The target was the sulfurtransferase TusA from Alphaproteobacteria.

Target sequence: MINKIHELDLLGLKCPLPVLRANKKLKEFNKNEVVHILVNDPAAPEDFKTFCETKKYKLISTKKNADHTIITIKT

Starting minibinder sequence: QDFDLYYIMYKMLQRRMREQGLTLEEAKREFEEAFEEDMRQARETGDEDMAEEARLAKDFMRDIVEENLKRNRLN

The predicted pose of the binder on its target:
């Protein structure tokens, strides 16, 4: 079985909502699981950087596309 | 009490103030508007759990701001 990869659709949400939703949802996951977080708020990359530093999640990548950003975190 | 989330929320609030040249009350109002929009969207889809989470997040923001004002007055 492939390791679980989660997707969290937070498109349309503005600061601080993406971080608040992620904080609640990520508590449901086990350690070392990968989560793809979909956002389009320009503030979200920096917000998630602060979030990961404080919660000690690993920020794997931030990939910006034309319409949205995918933030990948390892719990 | 989730002190990590208080810290994260406060940092996001401070960043908004600094980047946008806002007072604390103005930045708080912007975050509250995001919570209110989230509640409206949740009600339109009939997702009562999401609406309750948005309401709690709004109350949480109010508590953060009030606590930080008290700390600044007390040494």
């Amino acid at each position: 079985m492939i390791n679980k990869i989660h997707e969290l659709d937070l498109l349309g949400l503005k600061c601080p909502l993406p971080v608040l939703r992620a904080n609640k949802k990520l508590k449901e996951f086990n350690k070392n699981e990968v989560v793809h977080i979909l956002v389009n708020d320009p503030a979200a990359p920096e917000d998630f950087k602060t979030f990961c530093e404080t919660k000690k999640y690993k920020l794997i990548s931030t990939k910006k596309n034309a319409d949205h950003t995918i933030i990948t975190i390892k719990t | 009490q989730d002190f990590d989330l208080y810290y994260i929320m406060y940092k996001m609030l401070q960043r908004r103030m600094r980047e946008q040249g806002l007072t604390l009350e103005e930045a708080k109002r912007e975050f509250e508007e995001a919570f209110e929009e989230d509640m409206r969207q949740a009600r339109e889809t009939g997702d009562e759990d999401m609406a309750e989470e948005a309401r709690l997040a709004k109350d949480f923001m109010r508590d953060i701001v009030e606590e930080n004002l008290k700390r600044n007055r007390l040494n």

All structures and effects on binding described here are a model's predictions, presumably reasonable but not measured.

## Design 1: D4->N/M9->F

In the binder's first helix, D4 lay against target T54 and K55, and M9 against target P16 and L20. Relative to the starting design, the pair was predicted to strengthen the association, and this design became the reference.

N4 kept only target T54, while F9 retained the methionine's partners and added target V19. The aromatic ring may have filled this hydrophobic patch better, though neither mutation was tested alone.

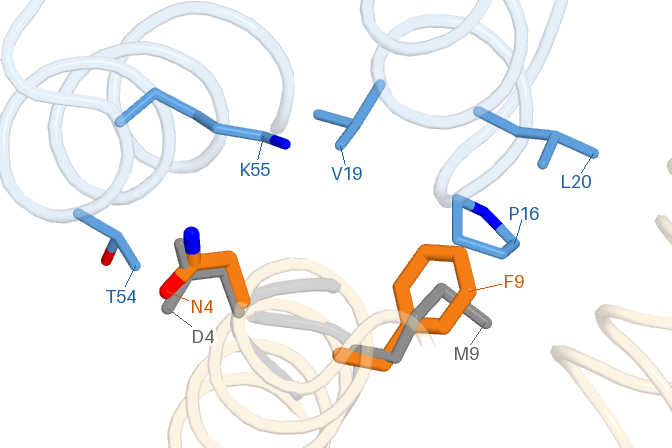
D4->N/M9->F near target P16, V19, L20, T54 and K55, with old side chains gray, new ones orange and target residues blue. In every panel, a dashed line is a polar contact in that particular model; the description keeps to bonds found in a majority of the models.

## Design 2: M12->N/F35->W

Binder M12 in helix 1 touched target P16, V19 and D47, and binder F35 in helix 2 touched target P16, L17 and L20. The predicted call was greatly reduced binding.

The binder could not be placed reliably. Asparagine may have been too short and polar for the patch, or tryptophan too bulky.

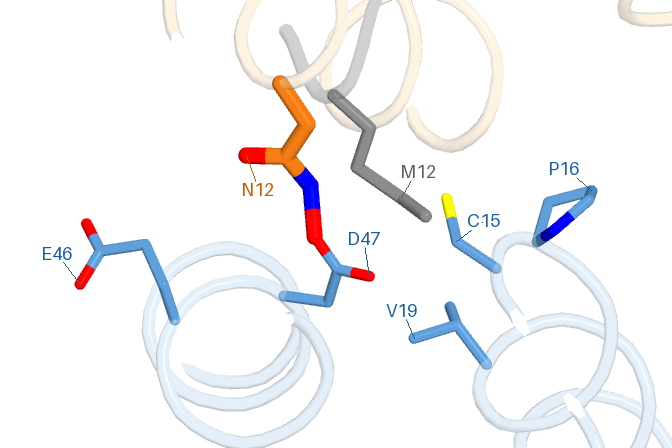
M12->N beside target C15, P16, V19, E46 and D47.

## Design 3: K11->R/R16->E

On binder helix 1, K11 rested on target T50 and R16 on target C15. In the model, the pair appeared to impair binding severely.

No dependable binding arrangement emerged. The charge reversal seemed the likelier cause, since it would put a carboxylate near the target's acidic E46 and D47.

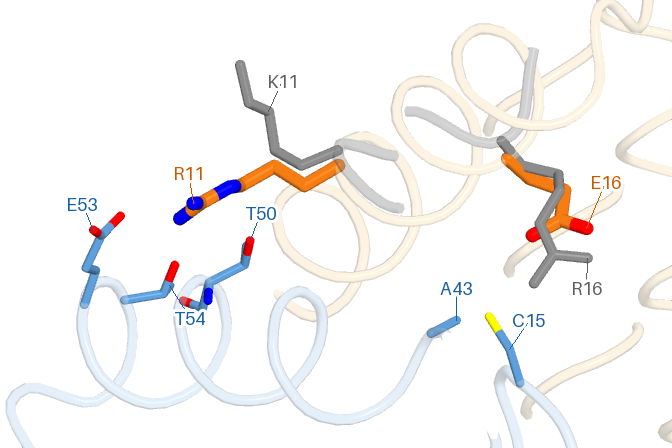
K11->R/R16->E laid onto the earlier pose, with target C15, A43, T50, E53 and T54.

## Design 4: D2->Q/M12->N

Binder D2, at the start of helix 1, hydrogen-bonded to target N23 and formed salt bridges with target K27 and K55. Binder M12 sat on target P16, V19 and D47. Relative to the reference, the mutations greatly weakened the predicted association.

The binder's position was again uncertain. The recurrence of M12->N suggested a need for methionine's long nonpolar chain, although losing the charge of D2 could also have mattered.

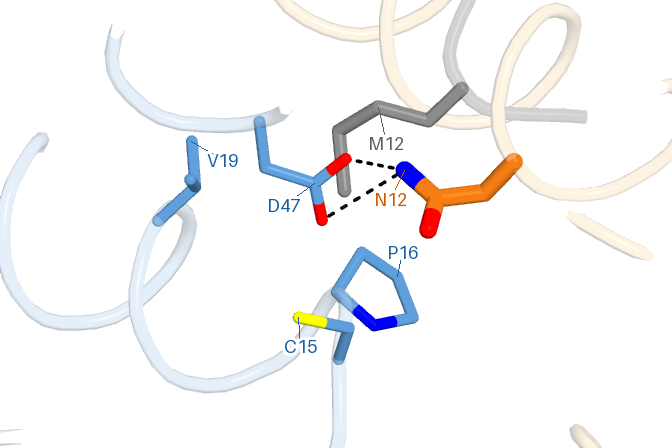
M12->N beside target C15, P16, V19 and D47.

## Design 5: F31->A

Binder F31 in helix 2 covered target C15 and P16. The prediction for alanine was a large reduction in binding.

The model gave no trustworthy pose. Removing the ring probably took away hydrophobic cover for this target loop, and perhaps support between the binder's helices.

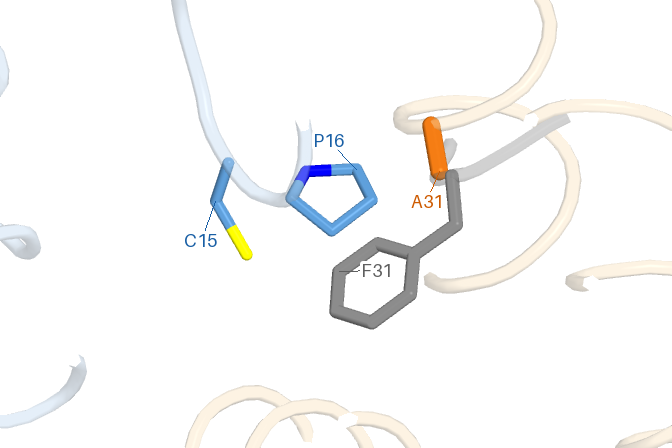
F31->A beside target C15 and P16.

## Design 6: E53->D

Binder E53 in helix 3 leaned on target K24. Shortening it appeared to impair modelled binding severely.

D53 formed salt bridges with target R21 and K24 and touched target L20. Elsewhere, binder D2, A34 and F35 lost their contacts with target K27, L17 and L20, respectively. Engaging the shorter acid may have cost more than it returned.

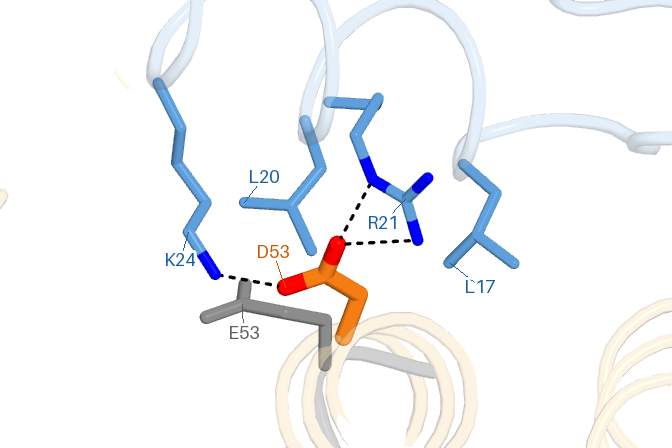
E53->D with target L17, L20, R21 and K24, the old binder laid onto the new pose.

## Design 7: D49->N/A54->L

In binder helix 3, D49 only grazed target K24, and A54 target L20. Compared with the reference, the pair weakened the computed association.

L54 reached target L17, but N49 had no stable contact and binder M50 left target L20. The larger leucine may have disturbed neighbouring packing, though its effect could not be separated from the loss of charge.

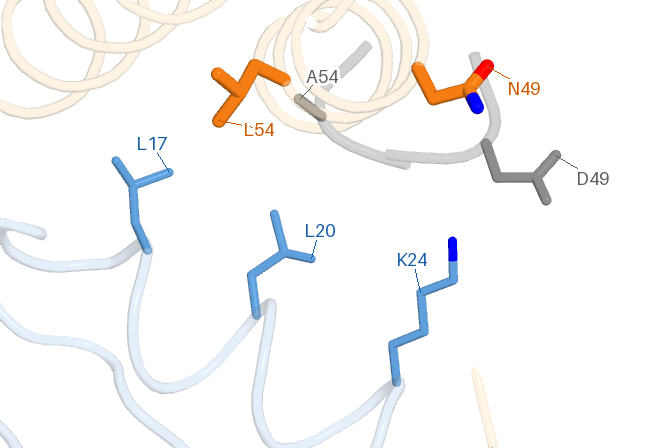
D49->N/A54->L near target L17, L20 and K24.

## Design 8: N4->E/D38->N

Binder N4 touched target T54, while binder D38 in helix 2 touched target L17 and formed a salt bridge with target R21. The predicted call was enhanced binding, and both mutations entered the reference.

The pose shifted. E4 formed salt bridges with target K27 and K55. N38 lay against target K14 and L17 and hydrogen-bonded to that lysine's backbone. A long acid plausibly suited the lysines, and an amide, which can both donate and accept hydrogen bonds, the loop backbone. Either could have offset the salt bridges lost, including binder D2 to target K27 and binder R15 to target D47.

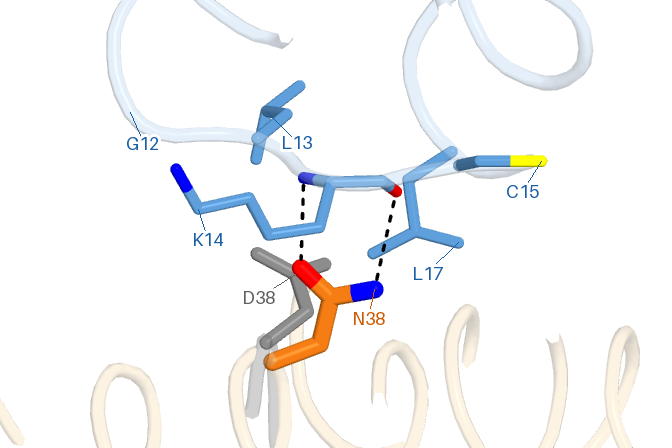
D38->N with target G12, L13, K14, C15 and L17, the old binder laid onto the new pose.

## Design 9: D49->R

Binder D49 now brushed target R21. Arginine appeared to improve predicted binding and was carried into the reference.

R49 lay against target R21 despite their like charges, and binder E53 lost its salt bridge to target K24. Arginines can stack their flat guanidinium groups, but the contacts did not clearly explain the gain.

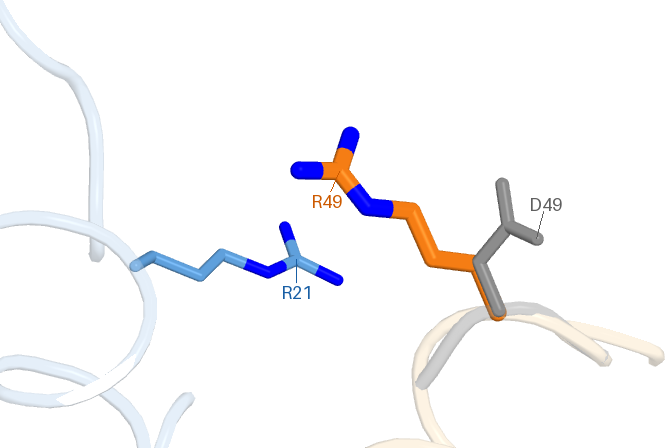
D49->R beside target R21.

## Design 10: K11->R/R15->F

Binder K11 skimmed target T50 and T54. Binder R15, also in helix 1, lay along target E46 and K49 and formed a salt bridge with target E53. Relative to the reference, the pair left the predicted association essentially unaltered and was not kept.

R11 took over the bridge to target E53 and hydrogen-bonded to target T54, while F15 kept only target E46. Binder E4 lost its bridge to target K27, and binder Q20 its hydrogen bond to target E46. Gains and losses may have balanced.

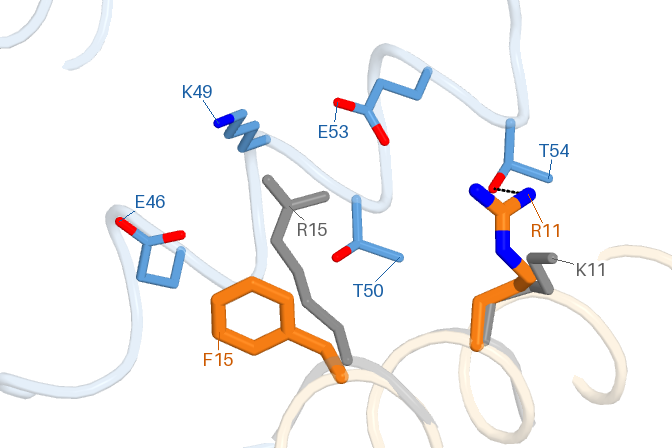
K11->R/R15->F near target E46, K49, T50, E53 and T54.

## Design 11: K11->R/A34->G

Binder K11 lightly touched target T50 and T54, and binder A34 in helix 2 just reached target K14 and C15. The prediction was no real change in binding, so the reference stood.

R11 again engaged target E53 and T54, and G34 stayed marginal. Binder R15 and Q20 lost contacts with target E46, perhaps cancelling any benefit.

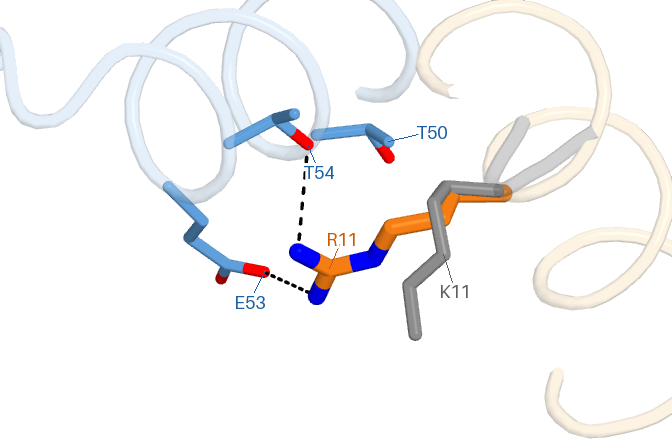
K11->R beside target T50, E53 and T54.

## Design 12: R15->F

Binder R15, which contacted target E46, K49 and E53, was next mutated alone. This appeared to have little effect on modelled binding and was not retained.

F15 touched target E46, and the salt bridge to target E53 was gone. That bridge probably contributed little, as is common for exposed ion pairs.

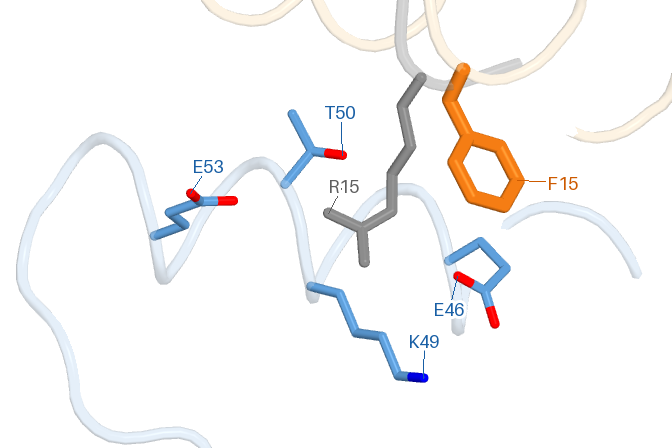
R15->F beside target E46, K49, T50 and E53.

## Design 13: M39->F

Binder M39 in helix 2 had no consistent contact with the target. Relative to the reference, phenylalanine was predicted to weaken the association greatly.

F39 did not engage the target either. Binder F35 gained target P16 and binder Q20 lost target E46, which hardly explained so large a drop. The rigid ring may have disrupted the binder's own packing.

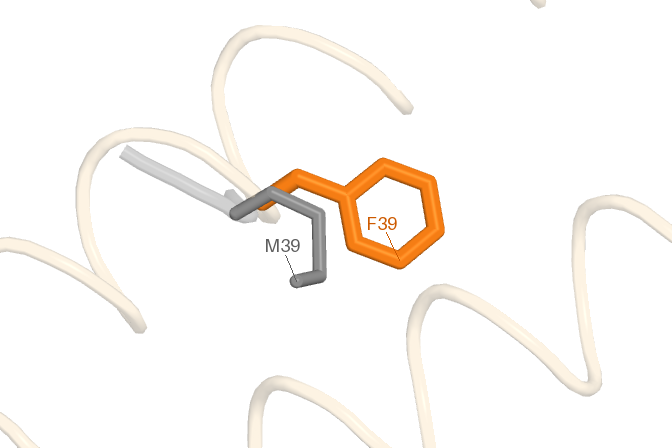
M39->F, with no target residue close enough to be drawn.

## Design 14: K11->R

Binder K11, at the fringe of target T50 and T54, was mutated on its own. The predicted call was unchanged binding, and lysine stayed.

R11 once more formed a salt bridge with target E53 and a hydrogen bond to target T54, while binder Q20 lost target E46. Polar contacts seemed merely to be traded. This result also pointed toward R16->E as the cause in design 3, albeit on a different reference.

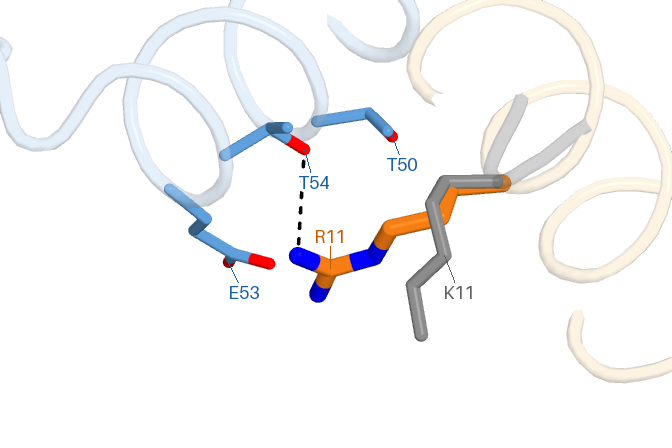
K11->R near target T50, E53 and T54.

## Design 15: Y7->R/M50->L

Binder Y7 in helix 1 rested on target T54, and binder M50 in helix 3 on target L13 and L17. The pair appeared to make no real difference to computed binding and was set aside.

R7 kept target T54, whereas L50 only grazed target L13, L17 and R21. New contacts, including binder A34 with target C15 and binder E53 with target L17, may have compensated for leucine's shorter reach.

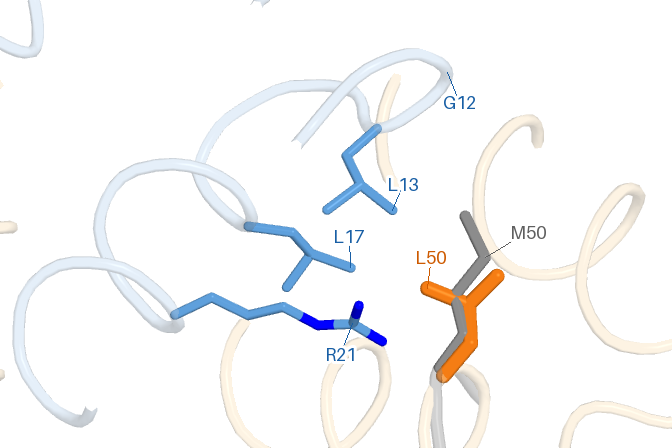
M50->L beside target G12, L13, L17 and R21.

## Design 16: Y7->R/E53->D

Binder Y7 touched target T54, while binder E53 now lay on target L20 and R21, forming a salt bridge with the latter. The predicted association was about that of the reference, which was kept.

R7 scarcely reached target T54. D53 held target L20 and bridged to target R21 and K24. The contrast with design 6 suggested that the shifted pose or the other mutations had made the shorter acid tolerable.

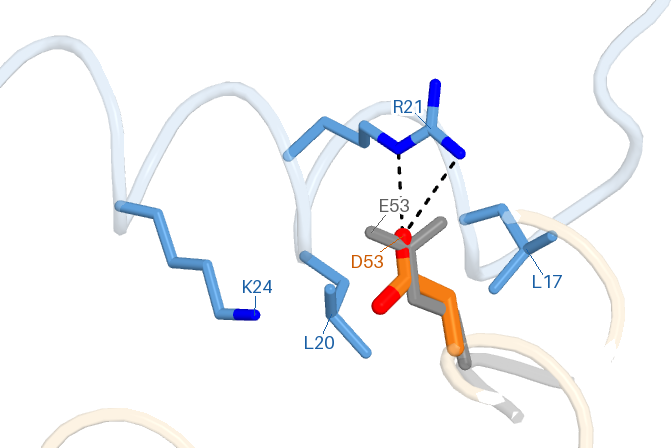
E53->D beside target L17, L20, R21 and K24.

## Design 17: Q41->L/E44->R

In binder helix 2, Q41 brushed target G12 and E44 had no lasting target contact. The prediction was no appreciable effect on binding, and neither mutation was kept.

L41 settled against target G12, R44 stayed unengaged, and binder E4 lost its bridge to target K27. Glycine probably offered leucine little surface to bury.

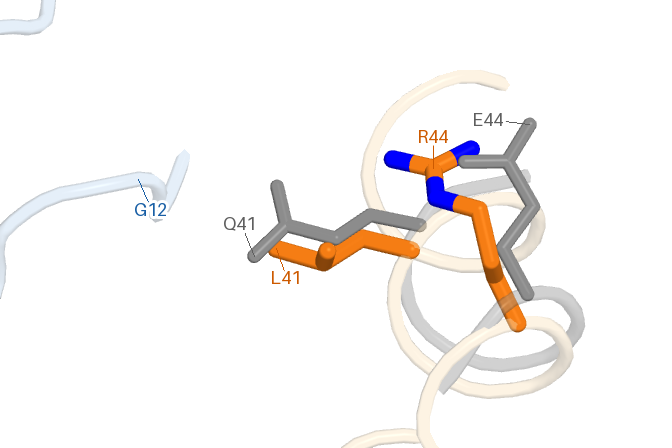
Q41->L/E44->R with target G12.

## Design 18: E37->A/E53->D

Binder E37 in helix 2 skimmed target K14, and binder E53 contacted target L20 and R21. The pair appeared to leave modelled binding much as it was, and the reference stood.

A37 sat against target K14, and D53 kept target L20 and the salt bridge to target R21. Aspartate apparently preserved most of glutamate's role in this setting.

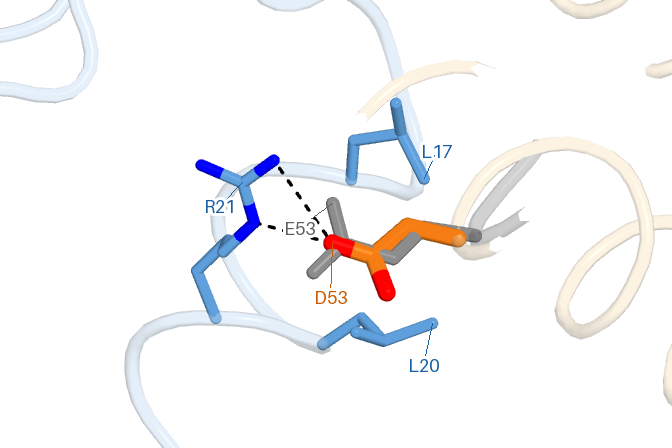
E53->D beside target L17, L20 and R21.

## The resulting binder

The best design overall was design 9, carrying D4->E/M9->F/D38->N/D49->R relative to the start. It was predicted to bind far better than the starting design, with a confidently modelled interface.

Final sequence: QDFELYYIFYKMLQRRMREQGLTLEEAKREFEEAFEENMRQARETGDERMAEEARLAKDFMRDIVEENLKRNRLN

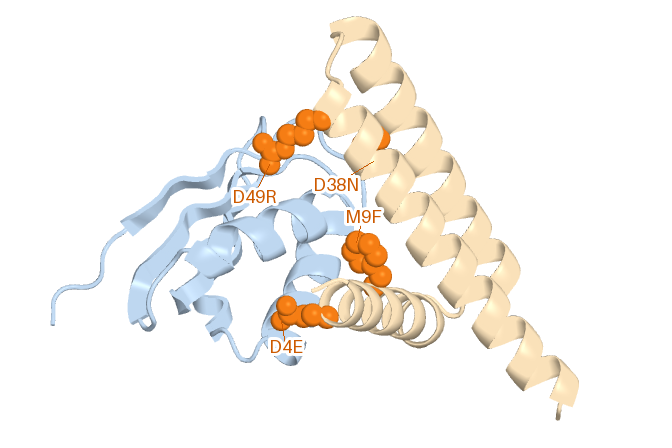
The final complex, with the target pale blue, the binder pale orange and side chains that differ from the start as orange spheres.

The predictions favored large nonpolar side chains over target C15, P16, V19 and L20, supplied by binder F9, M12 and F31. Of these, only F31 was tested in isolation. Binder L5, I8 and M50 extended the packing around target L20, F51 and L17, respectively.

Around that centre, they favored an acid at binder position 4 facing target K27 and K55, together with an amide at 38 for the backbone of target K14. Arginine at binder position 49 was preferred to aspartate for unclear reasons. Binder R16 and E53 complemented the charges of target D47 and R21, while binder positions 7, 11, 15, 34, 37, 41, 44 and 50 tolerated the mutations tried without predicted gain.

The predictions argued against removing the ring at binder position 31 or adding one at 39, and against the designs containing M12->N, R16->E or D49->N/A54->L. Shortening binder E53 was costly in one setting and at best neutral in the others, so extra salt bridges alone were a poor guide to predicted binding.